# Reading a Nanobody Interface Against a DUF2505 Domain-Containing Protein

The target is a DUF2505 domain-containing protein from Arcanobacterium, and the binder is a nanobody; residues are numbered sequentially along each chain as shown.

Target sequence: MEFSAQAHYNAAPDEVAQVLLSRELADARASKAGVKSYEYSFDGTVASVRVRAGADVLPETVKRFASNGFWAEVQARAQSNVVAHVVKVTGLPVTANFRVTLSPDDAGSIAEIRGEVRVSVPFVGKKIEEKAVAYAGRALEHDTFIVNSLIDTLES

Starting nanobody, the first reference: QVQLVESGGGLVQAGGSLRLSCAASRSIRFFKTMGWYRQAPGKQRELVADITSDGRTNYADSVKGRFTIARDNAKNTAYLQMNSLKPEDTAVYYCNAEGRLSNAPDLWGQGTQVTVSS

Folding the sequences together gives this model.
Amino acid sequence: MEFSAQAHYNAAPDEVAQVLLSRELADARASKAGVKSYEYSFDGTVASVRVRAGADVLPETVKRFASNGFWAEVQARAQSNVVAHVVKVTGLPVTANFRVTLSPDDAGSIAEIRGEVRVSVPFVGKKIEEKAVAYAGRALEHDTFIVNSLIDTLES
Amino acid sequence: QVQLVESGGGLVQAGGSLRLSCAASRSIRFFKTMGWYRQAPGKQRELVADITSDGRTNYADSVKGRFTIARDNAKNTAYLQMNSLKPEDTAVYYCNAEGRLSNAPDLWGQGTQVTVSS
């Protein structure tokens, strides 16, 4: 299921792209989400964050597929003013991809966010996709605040 | 890619003054520190002065009271005002910027020669 959203960031596009791939943002996101253990890596091109999550964060309809927990990995790559993200969830038939396209404005950057969530679970996959997309708006607002809080700290 | 470009070096008589500039190609707000190092022939590179994003300064003992570092975020530039120059200040001066973010490398300028004649 496709989704789109818009955000505003308090830095120029190339600065935002650098922040989006940074350990500092991964740390801020993990802190806000209460995640104690995660793995960050950056090879000069691709940032990767790998986290183990419990089944308790999943909807009841899919909890049984990950009763012992699951791994989520987000890979991010910047090219020009586009930051592409690939989300993989081990042991679940779930994938997501999204792109953040950054354009400058007087106050920083406008971000156009476009992506897709796929859940290949019989009978309920589309319902789960719909809920994930409906949640994305609130999740993005929260994440936008985290990103801009980090950017504002860099300015002090 | 952010680049640092130094200017303001040259030949000056002892007791004279020079002002070094280090212009960044992009915003310097993402640098934890900006500063100046110098290297004379046959010597190791040494810190001269640095300045944090919030304006805290640090100076080598050999330049305290004679050199002043400043930072102009609006112009993306750091300045080193060098007064009461001595022959022992003769060196190549390098601008340096330490990045705040883990995915940004520390940056060095190409260097500018300062020569202080007797």

No laboratory measurements stand behind what follows: the structures and the binding outcomes alike are computational predictions.

## S to A at position 102

Q: Binder residue S102 sits in CDR3. What happens if it becomes A?

A: The mutation is computed to be unfavorable, so the reference keeps S102. In the reference, the S102 side chain hydrogen-bonds to target E24 and to the backbone of target R23, while its own backbone also bonds to E24. The model does not settle on a placement for A102. A likely reason is that A has no polar side-chain group to replace those hydrogen bonds.

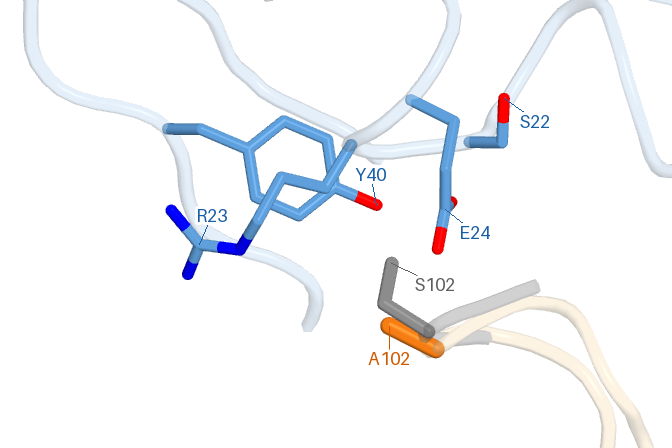
S to A at position 102, with the old side chain in gray, the new one in orange and target residues S22, R23, E24 and Y40 in blue. Each close-up shows one of several predicted models, with close polar atoms joined by dashes; the text counts only contacts that most of the models share.

## R to L at position 29 with R to L at position 100

Q: R29 lies in CDR1 and R100 in CDR3. Can both give up their charge for a greasy L?

A: This pair is computed to be unfavorable, and neither mutation is carried forward. R29 forms salt bridges with target E15 and E155 and reaches the backbone of N10; R100 lies against L154 and hydrogen-bonds to the backbone of S156. Neither L gets a dependable position in the model. Losing positive charge beside acidic target residues probably hurts, though the design cannot say which mutation matters more.

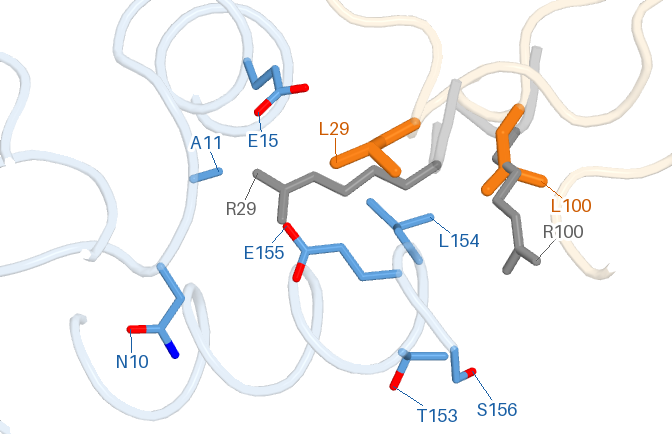
R to L at positions 29 and 100, shown with target residues N10, A11, E15, T153, L154, E155 and S156.

## F to W at position 30 with E to I at position 98

Q: F30 is in CDR1 and E98 in CDR3. What does a larger aromatic at 30 do when I replaces E at 98?

A: Together they are computed to be favorable, and the reference now carries W30 and I98. F30 touches target E15, V19 and L154; W30 keeps all three and adds A11, I151 and E155. Position 98 has no steady target contact before or after. R29 loses its salt bridge with E155 and its hydrogen bond to the backbone of N10, so the gain comes despite a cost. The broader W surface is a plausible cause, but the two mutations are not separated.

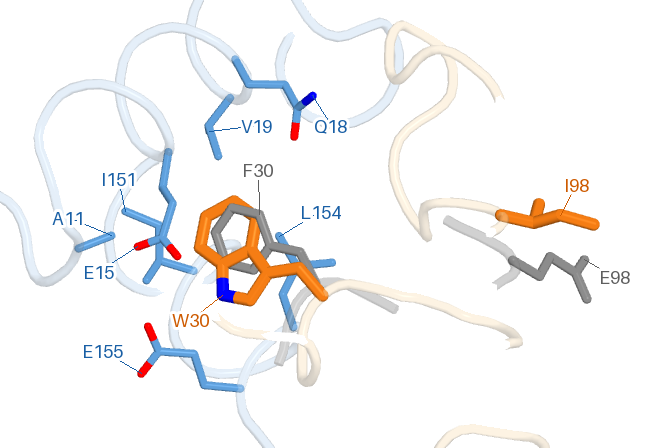
F to W at position 30 and E to I at position 98, shown with target residues A11, E15, Q18, V19, I151, L154 and E155.

## N to L at position 103

Q: N103 is another CDR3 residue. Would L, similar in size but nonpolar, serve as well?

A: No: the change is computed to be strongly unfavorable, and N103 stays. The N103 side chain hydrogen-bonds to the backbone of target Q18 and rests against S22 and F42. L103 has no reliable modelled placement. Since L cannot make a side-chain hydrogen bond, the loss of that polar link is the simplest inference.

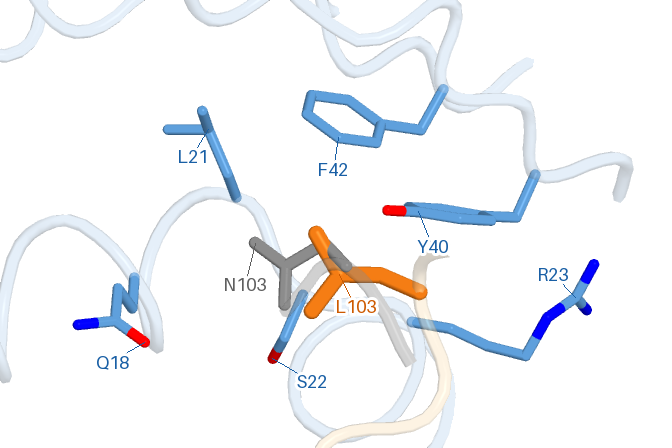
N to L at position 103, shown with target residues Q18, L21, S22, R23, Y40 and F42.

## L to F at position 101 with A to L at position 104

Q: Both positions are in CDR3. Does adding bulk at each improve the fit?

A: The pair is computed to be very unfavorable, so L101 and A104 remain. L101 touches target Q18, V19, E24 and L154. F101 gives up Q18 but gains S22 and L150, while L104 makes fuller contact with Q18 than A104 does. Elsewhere, R29 gains a salt bridge with E155 and W30 a hydrogen bond to E15. Against that, W30 loses contact with E155, and the side chains of R100 and S102 lose their hydrogen bonds to the backbones of L154 and R23. The extra bulk may disturb these neighbors, but the contacts do not fully explain so large a drop.

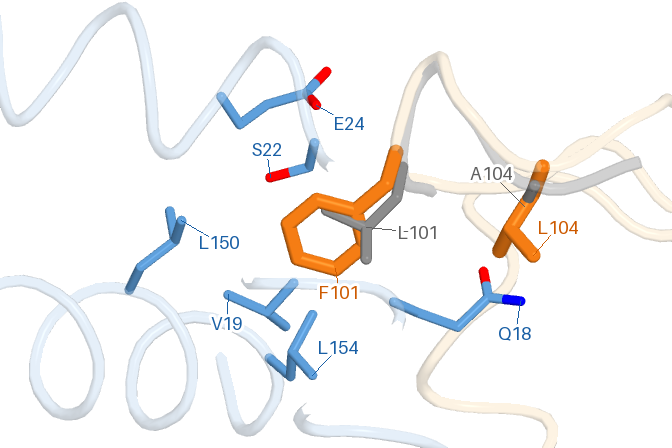
L to F at position 101 and A to L at position 104, shown with target residues Q18, V19, S22, E24, L150 and L154.

## S to R at position 102

Q: Target E24 is acidic. Does a long, positive R at position 102 exploit it?

A: The computed effect is strongly unfavorable, and the reference retains S102. S102 has its side-chain hydrogen bonds to E24 and the R23 backbone, plus a backbone hydrogen bond to E24. No trustworthy position emerges for R102. Its size and the nearby positive charge of target R23 may both count against it.

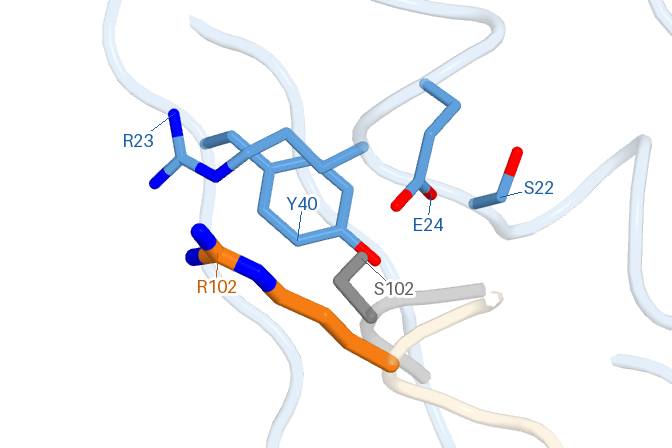
S to R at position 102, shown with target residues S22, R23, E24 and Y40.

## R to D at position 100

Q: What if the charge at CDR3 position 100 is reversed, from R to D?

A: That reversal is computed to be unfavorable, leaving R100 in the reference. R100 lies against target L154 and its side chain hydrogen-bonds to the L154 backbone. D100 still touches L154 but loses the hydrogen bond. A negative side chain near target E155 is also likely to be unwelcome.

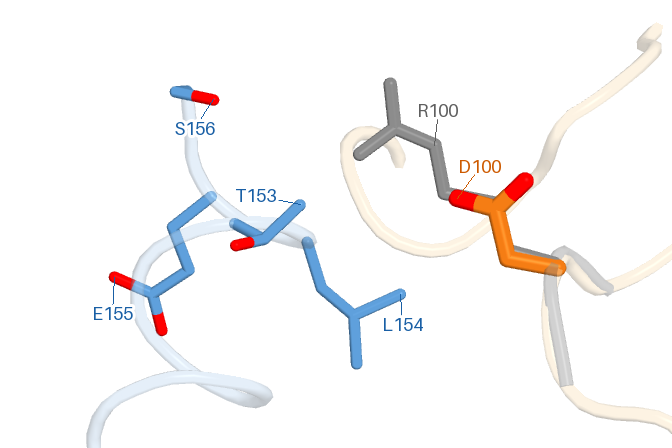
R to D at position 100, shown with target residues T153, L154, E155 and S156.

## R to D at position 29 with S to D at position 102

Q: How does the interface respond to a new negative charge in CDR1 and another in CDR3?

A: Strongly unfavorable is the computed verdict, and neither D is kept. In this reference R29 only grazes target L154 and E155, whereas S102 holds its hydrogen bonds to E24 and the R23 backbone. Both D residues lack a settled placement. Repulsion from acidic E155 and E24 is a reasonable inference, but the two effects cannot be divided.

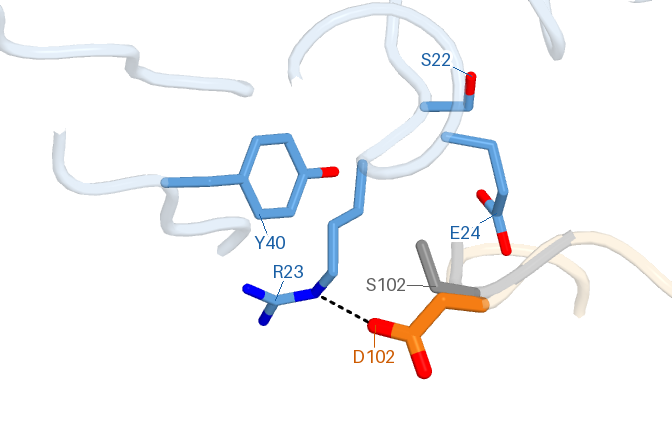
S to D at position 102, shown with target residues S22, R23, E24 and Y40.

## W to M at position 30 with S to D at position 102

Q: Here D returns at position 102, this time alongside M in place of W30. Does this combination fare well?

A: It is computed to be highly unfavorable, so W30 and S102 stay. M30 keeps target E15 and L154 but loses A11, V19, I151 and E155. D102 gains a salt bridge and side contact with R23 and keeps the backbone hydrogen bond to E24, but loses the side-chain hydrogen bonds of S102. R29 also gains salt bridges with E15 and E155, and the N103 side chain a hydrogen bond to the L21 backbone. These additions evidently do not compensate in the prediction; the smaller contact area of M30 may be one reason.

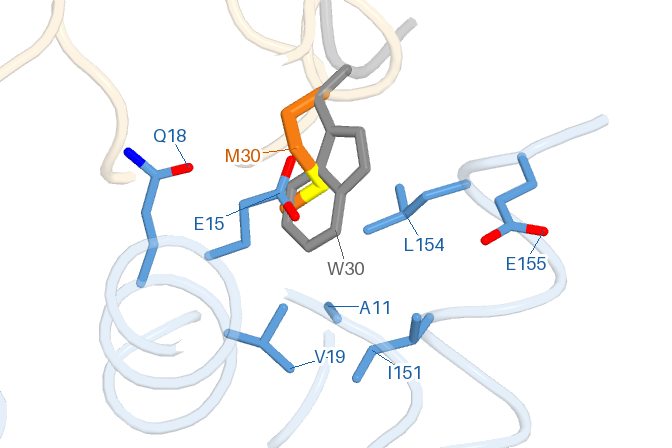
W to M at position 30, shown with target residues A11, E15, Q18, V19, I151, L154 and E155.

## S to R at position 27 with S to K at position 102

Q: What do two new positive charges bring, one in CDR1 and one in CDR3?

A: The design is computed to be strongly unfavorable, and both S residues remain. S27 has no steady target contact to lose, while S102 has its hydrogen bonds to E24 and the R23 backbone. Neither R27 nor K102 is placed with confidence. K102 may suffer from its length and from the positive charge of R23, though the share owed to R27 is unknown.

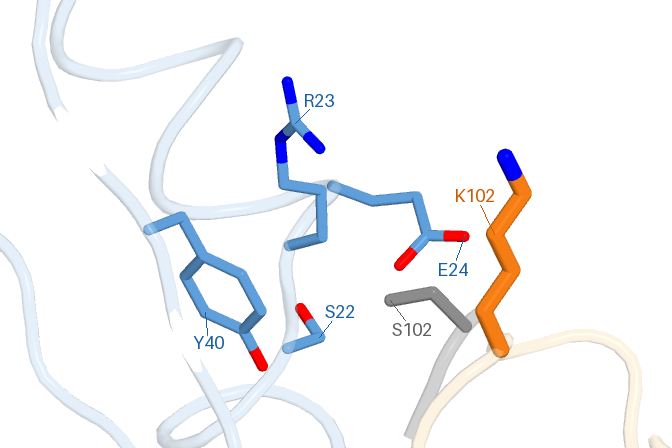
S to K at position 102, shown with target residues S22, R23, E24 and Y40.

## L to G at position 101

Q: How much depends on the L101 side chain in CDR3?

A: A great deal, it seems: replacing it with G is computed to be strongly unfavorable, and L101 is retained. L101 touches target Q18, V19, E24 and L154. G101 has no dependable modelled position, and with no side chain it cannot offer the same nonpolar surface, which probably explains the loss.

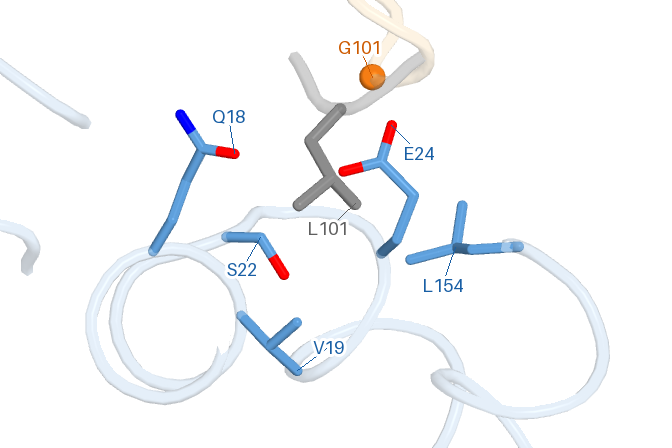
L to G at position 101, with the variant laid onto the earlier design's pose and target residues Q18, V19, S22, E24 and L154 shown.

## S to A at position 102, on the W30 reference

Q: Does A at position 102 behave differently now that W30 and I98 are present?

A: It is again computed to be unfavorable, and S102 stays. This time A102 has a clear placement: its backbone keeps the hydrogen bond to E24, but the side-chain hydrogen bonds to E24 and the R23 backbone are gone. That fits the idea that a polar side chain is useful here.

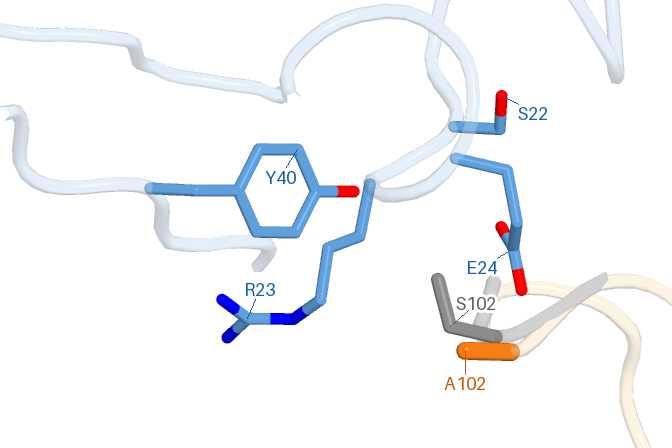
S to A at position 102 in the W30 reference, shown with target residues S22, R23, E24 and Y40.

## R to K at position 100

Q: K keeps the positive charge of R100 in a different shape. Does the swap matter?

A: It is computed to be favorable, and K100 enters the reference. Before and after, the side chain lies against target L154 and hydrogen-bonds to its backbone. The listed contacts are the same, so they do not explain the improvement; they show only that K preserves them.

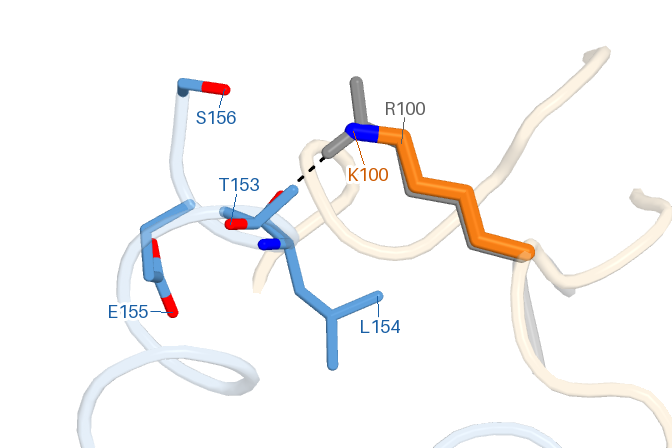
R to K at position 100, shown with target residues T153, L154, E155 and S156.

## S to W at position 102 with A to N at position 104

Q: Can a large aromatic at position 102 find useful surface, with N at 104 beside it?

A: The pair is computed to be very unfavorable, and neither mutation is adopted. W102 does reach target R23 and Y40 and keeps the backbone hydrogen bond to E24, but the side-chain hydrogen bond of S102 to E24 is lost. N104, like A104, has only marginal contact with Q18. Nearby, L101 loses V19, and N103 loses both S22 and its hydrogen bond to the Q18 backbone. The bulk of W may crowd these neighbors, though N104 is not ruled out as a contributor.

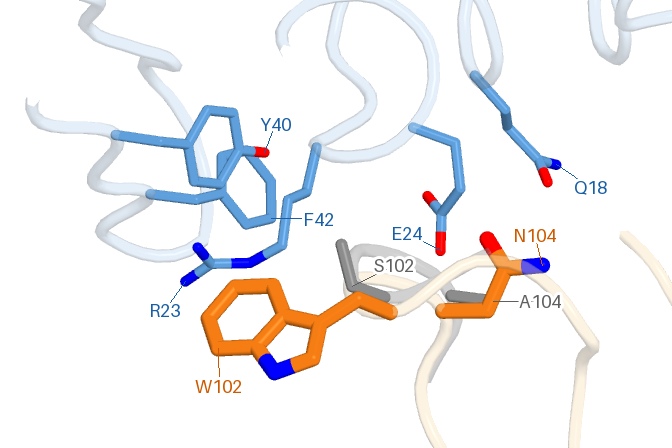
S to W at position 102 and A to N at position 104, shown with target residues Q18, R23, E24, Y40 and F42.

## S to D at position 27 with S to N at position 102

Q: What follows when CDR1 gains an acidic D and CDR3 gains a modest, neutral N?

A: This combination is computed to be favorable, and the reference takes on D27 and N102. N102 keeps the backbone hydrogen bond to target E24. Its side chain trades the bond to E24 for hydrogen bonds to Y40 and the R23 backbone, and also touches R23 and Y40. D27, by contrast, places a negative charge near E155, where S27 had only slight contact. The new polar contacts of N102 are the likelier source of the gain, but the pair leaves this unproven.

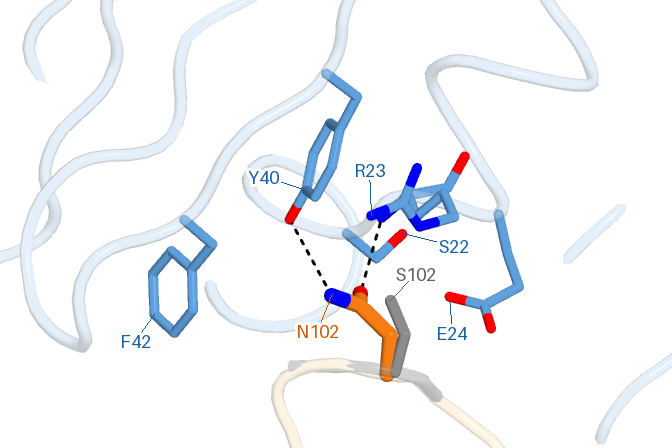
S to N at position 102, shown with target residues S22, R23, E24, Y40 and F42.

## R to E at position 26 with N to Y at position 103

Q: R26 is in CDR1 and N103 in CDR3. Can the first reverse its charge while the second becomes a larger aromatic?

A: The computed result is strongly unfavorable, so R26 and N103 remain. R26 forms a salt bridge with target D14, hydrogen-bonds to Q18 and touches E15. N103 hydrogen-bonds to the Q18 backbone and lies against S22 and F42. Neither replacement is confidently placed. E26 would probably be repelled by D14 and E15, but the contribution of Y103 cannot be isolated.

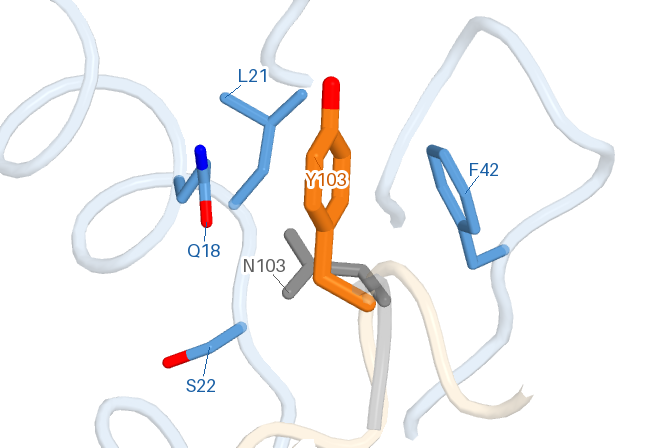
N to Y at position 103, shown with target residues Q18, L21, S22 and F42.

## W to N at position 30 with K to H at position 100

Q: What if W30 becomes small and polar while K100 becomes H?

A: The design is computed to be strongly unfavorable, and W30 and K100 are kept. W30 covers target A11, E15, V19, I151, L154 and E155 and hydrogen-bonds to E155; K100 contacts L154 and bonds to its backbone. Neither N30 nor H100 has a convincing placement. Loss of the broad aromatic surface is a plausible reason, with the role of H100 unresolved.

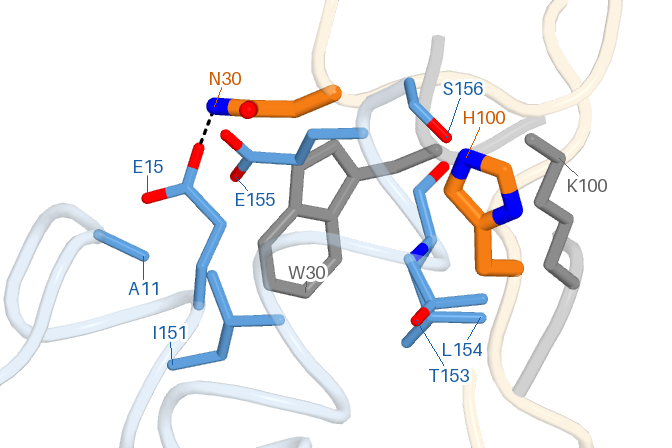
W to N at position 30 and K to H at position 100, shown with target residues A11, E15, I151, T153, L154, E155 and S156.

## The best design

The best design overall is the reference carrying D27, W30, I98, K100 and N102. Compared with the starting nanobody, it is computed to be favorable by a large margin, and its predicted interface is confident.

Final nanobody sequence: QVQLVESGGGLVQAGGSLRLSCAASRDIRWFKTMGWYRQAPGKQRELVADITSDGRTNYADSVKGRFTIARDNAKNTAYLQMNSLKPEDTAVYYCNAIGKLNNAPDLWGQGTQVTVSS

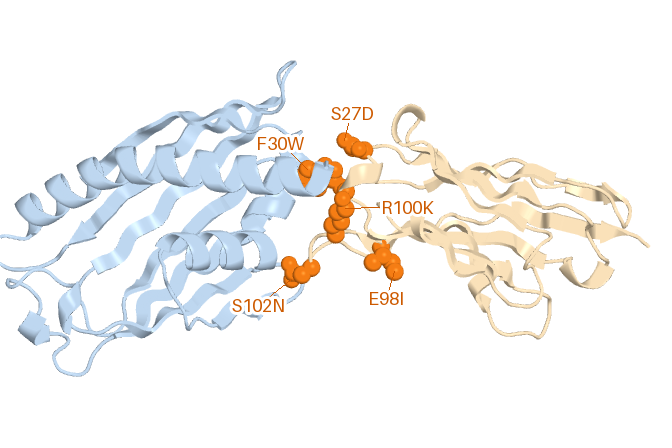
The whole final complex, with the target in pale blue, the binder in pale orange and the side chains that differ from the start as orange spheres.

## What this target wants from a binder

In CDR1, the predictions favor positive charge facing the target's acidic residues. R26 pairs with D14 and R29 with E155 in the final model; replacements at both positions do poorly, though only in company with other mutations. Position 30 favors a broad aromatic: W arrives in a favorable pair, while M and N appear in unfavorable ones. D27 is tolerated in the best design, but its closeness to E155 makes it a doubtful feature to copy by itself. I98 makes no steady contact, so its value remains open.

In CDR3, position 100 favors a positive side chain that can bond to the L154 backbone. K is predicted to beat R, and D alone is unfavorable; L and H also fare badly, but in pairs. Position 101 wants the nonpolar side chain of L: removing it with G is costly, and F brings no benefit when paired with L104.

Position 102 favors a modest, neutral, polar side chain. S works and N looks better, with the caveat that N arrives with D27. A and R are unfavorable alone, and K, D and W are unfavorable in combinations. Position 103 favors N, whose side chain bonds to the Q18 backbone; L alone is strongly unfavorable, and Y fails alongside E26.

The broader lesson is to avoid adding negative charge near E15, E24 and E155, and to avoid judging a mutation by new contacts alone. Several designs gain contacts yet are predicted to bind less well, often while neighboring polar contacts are lost.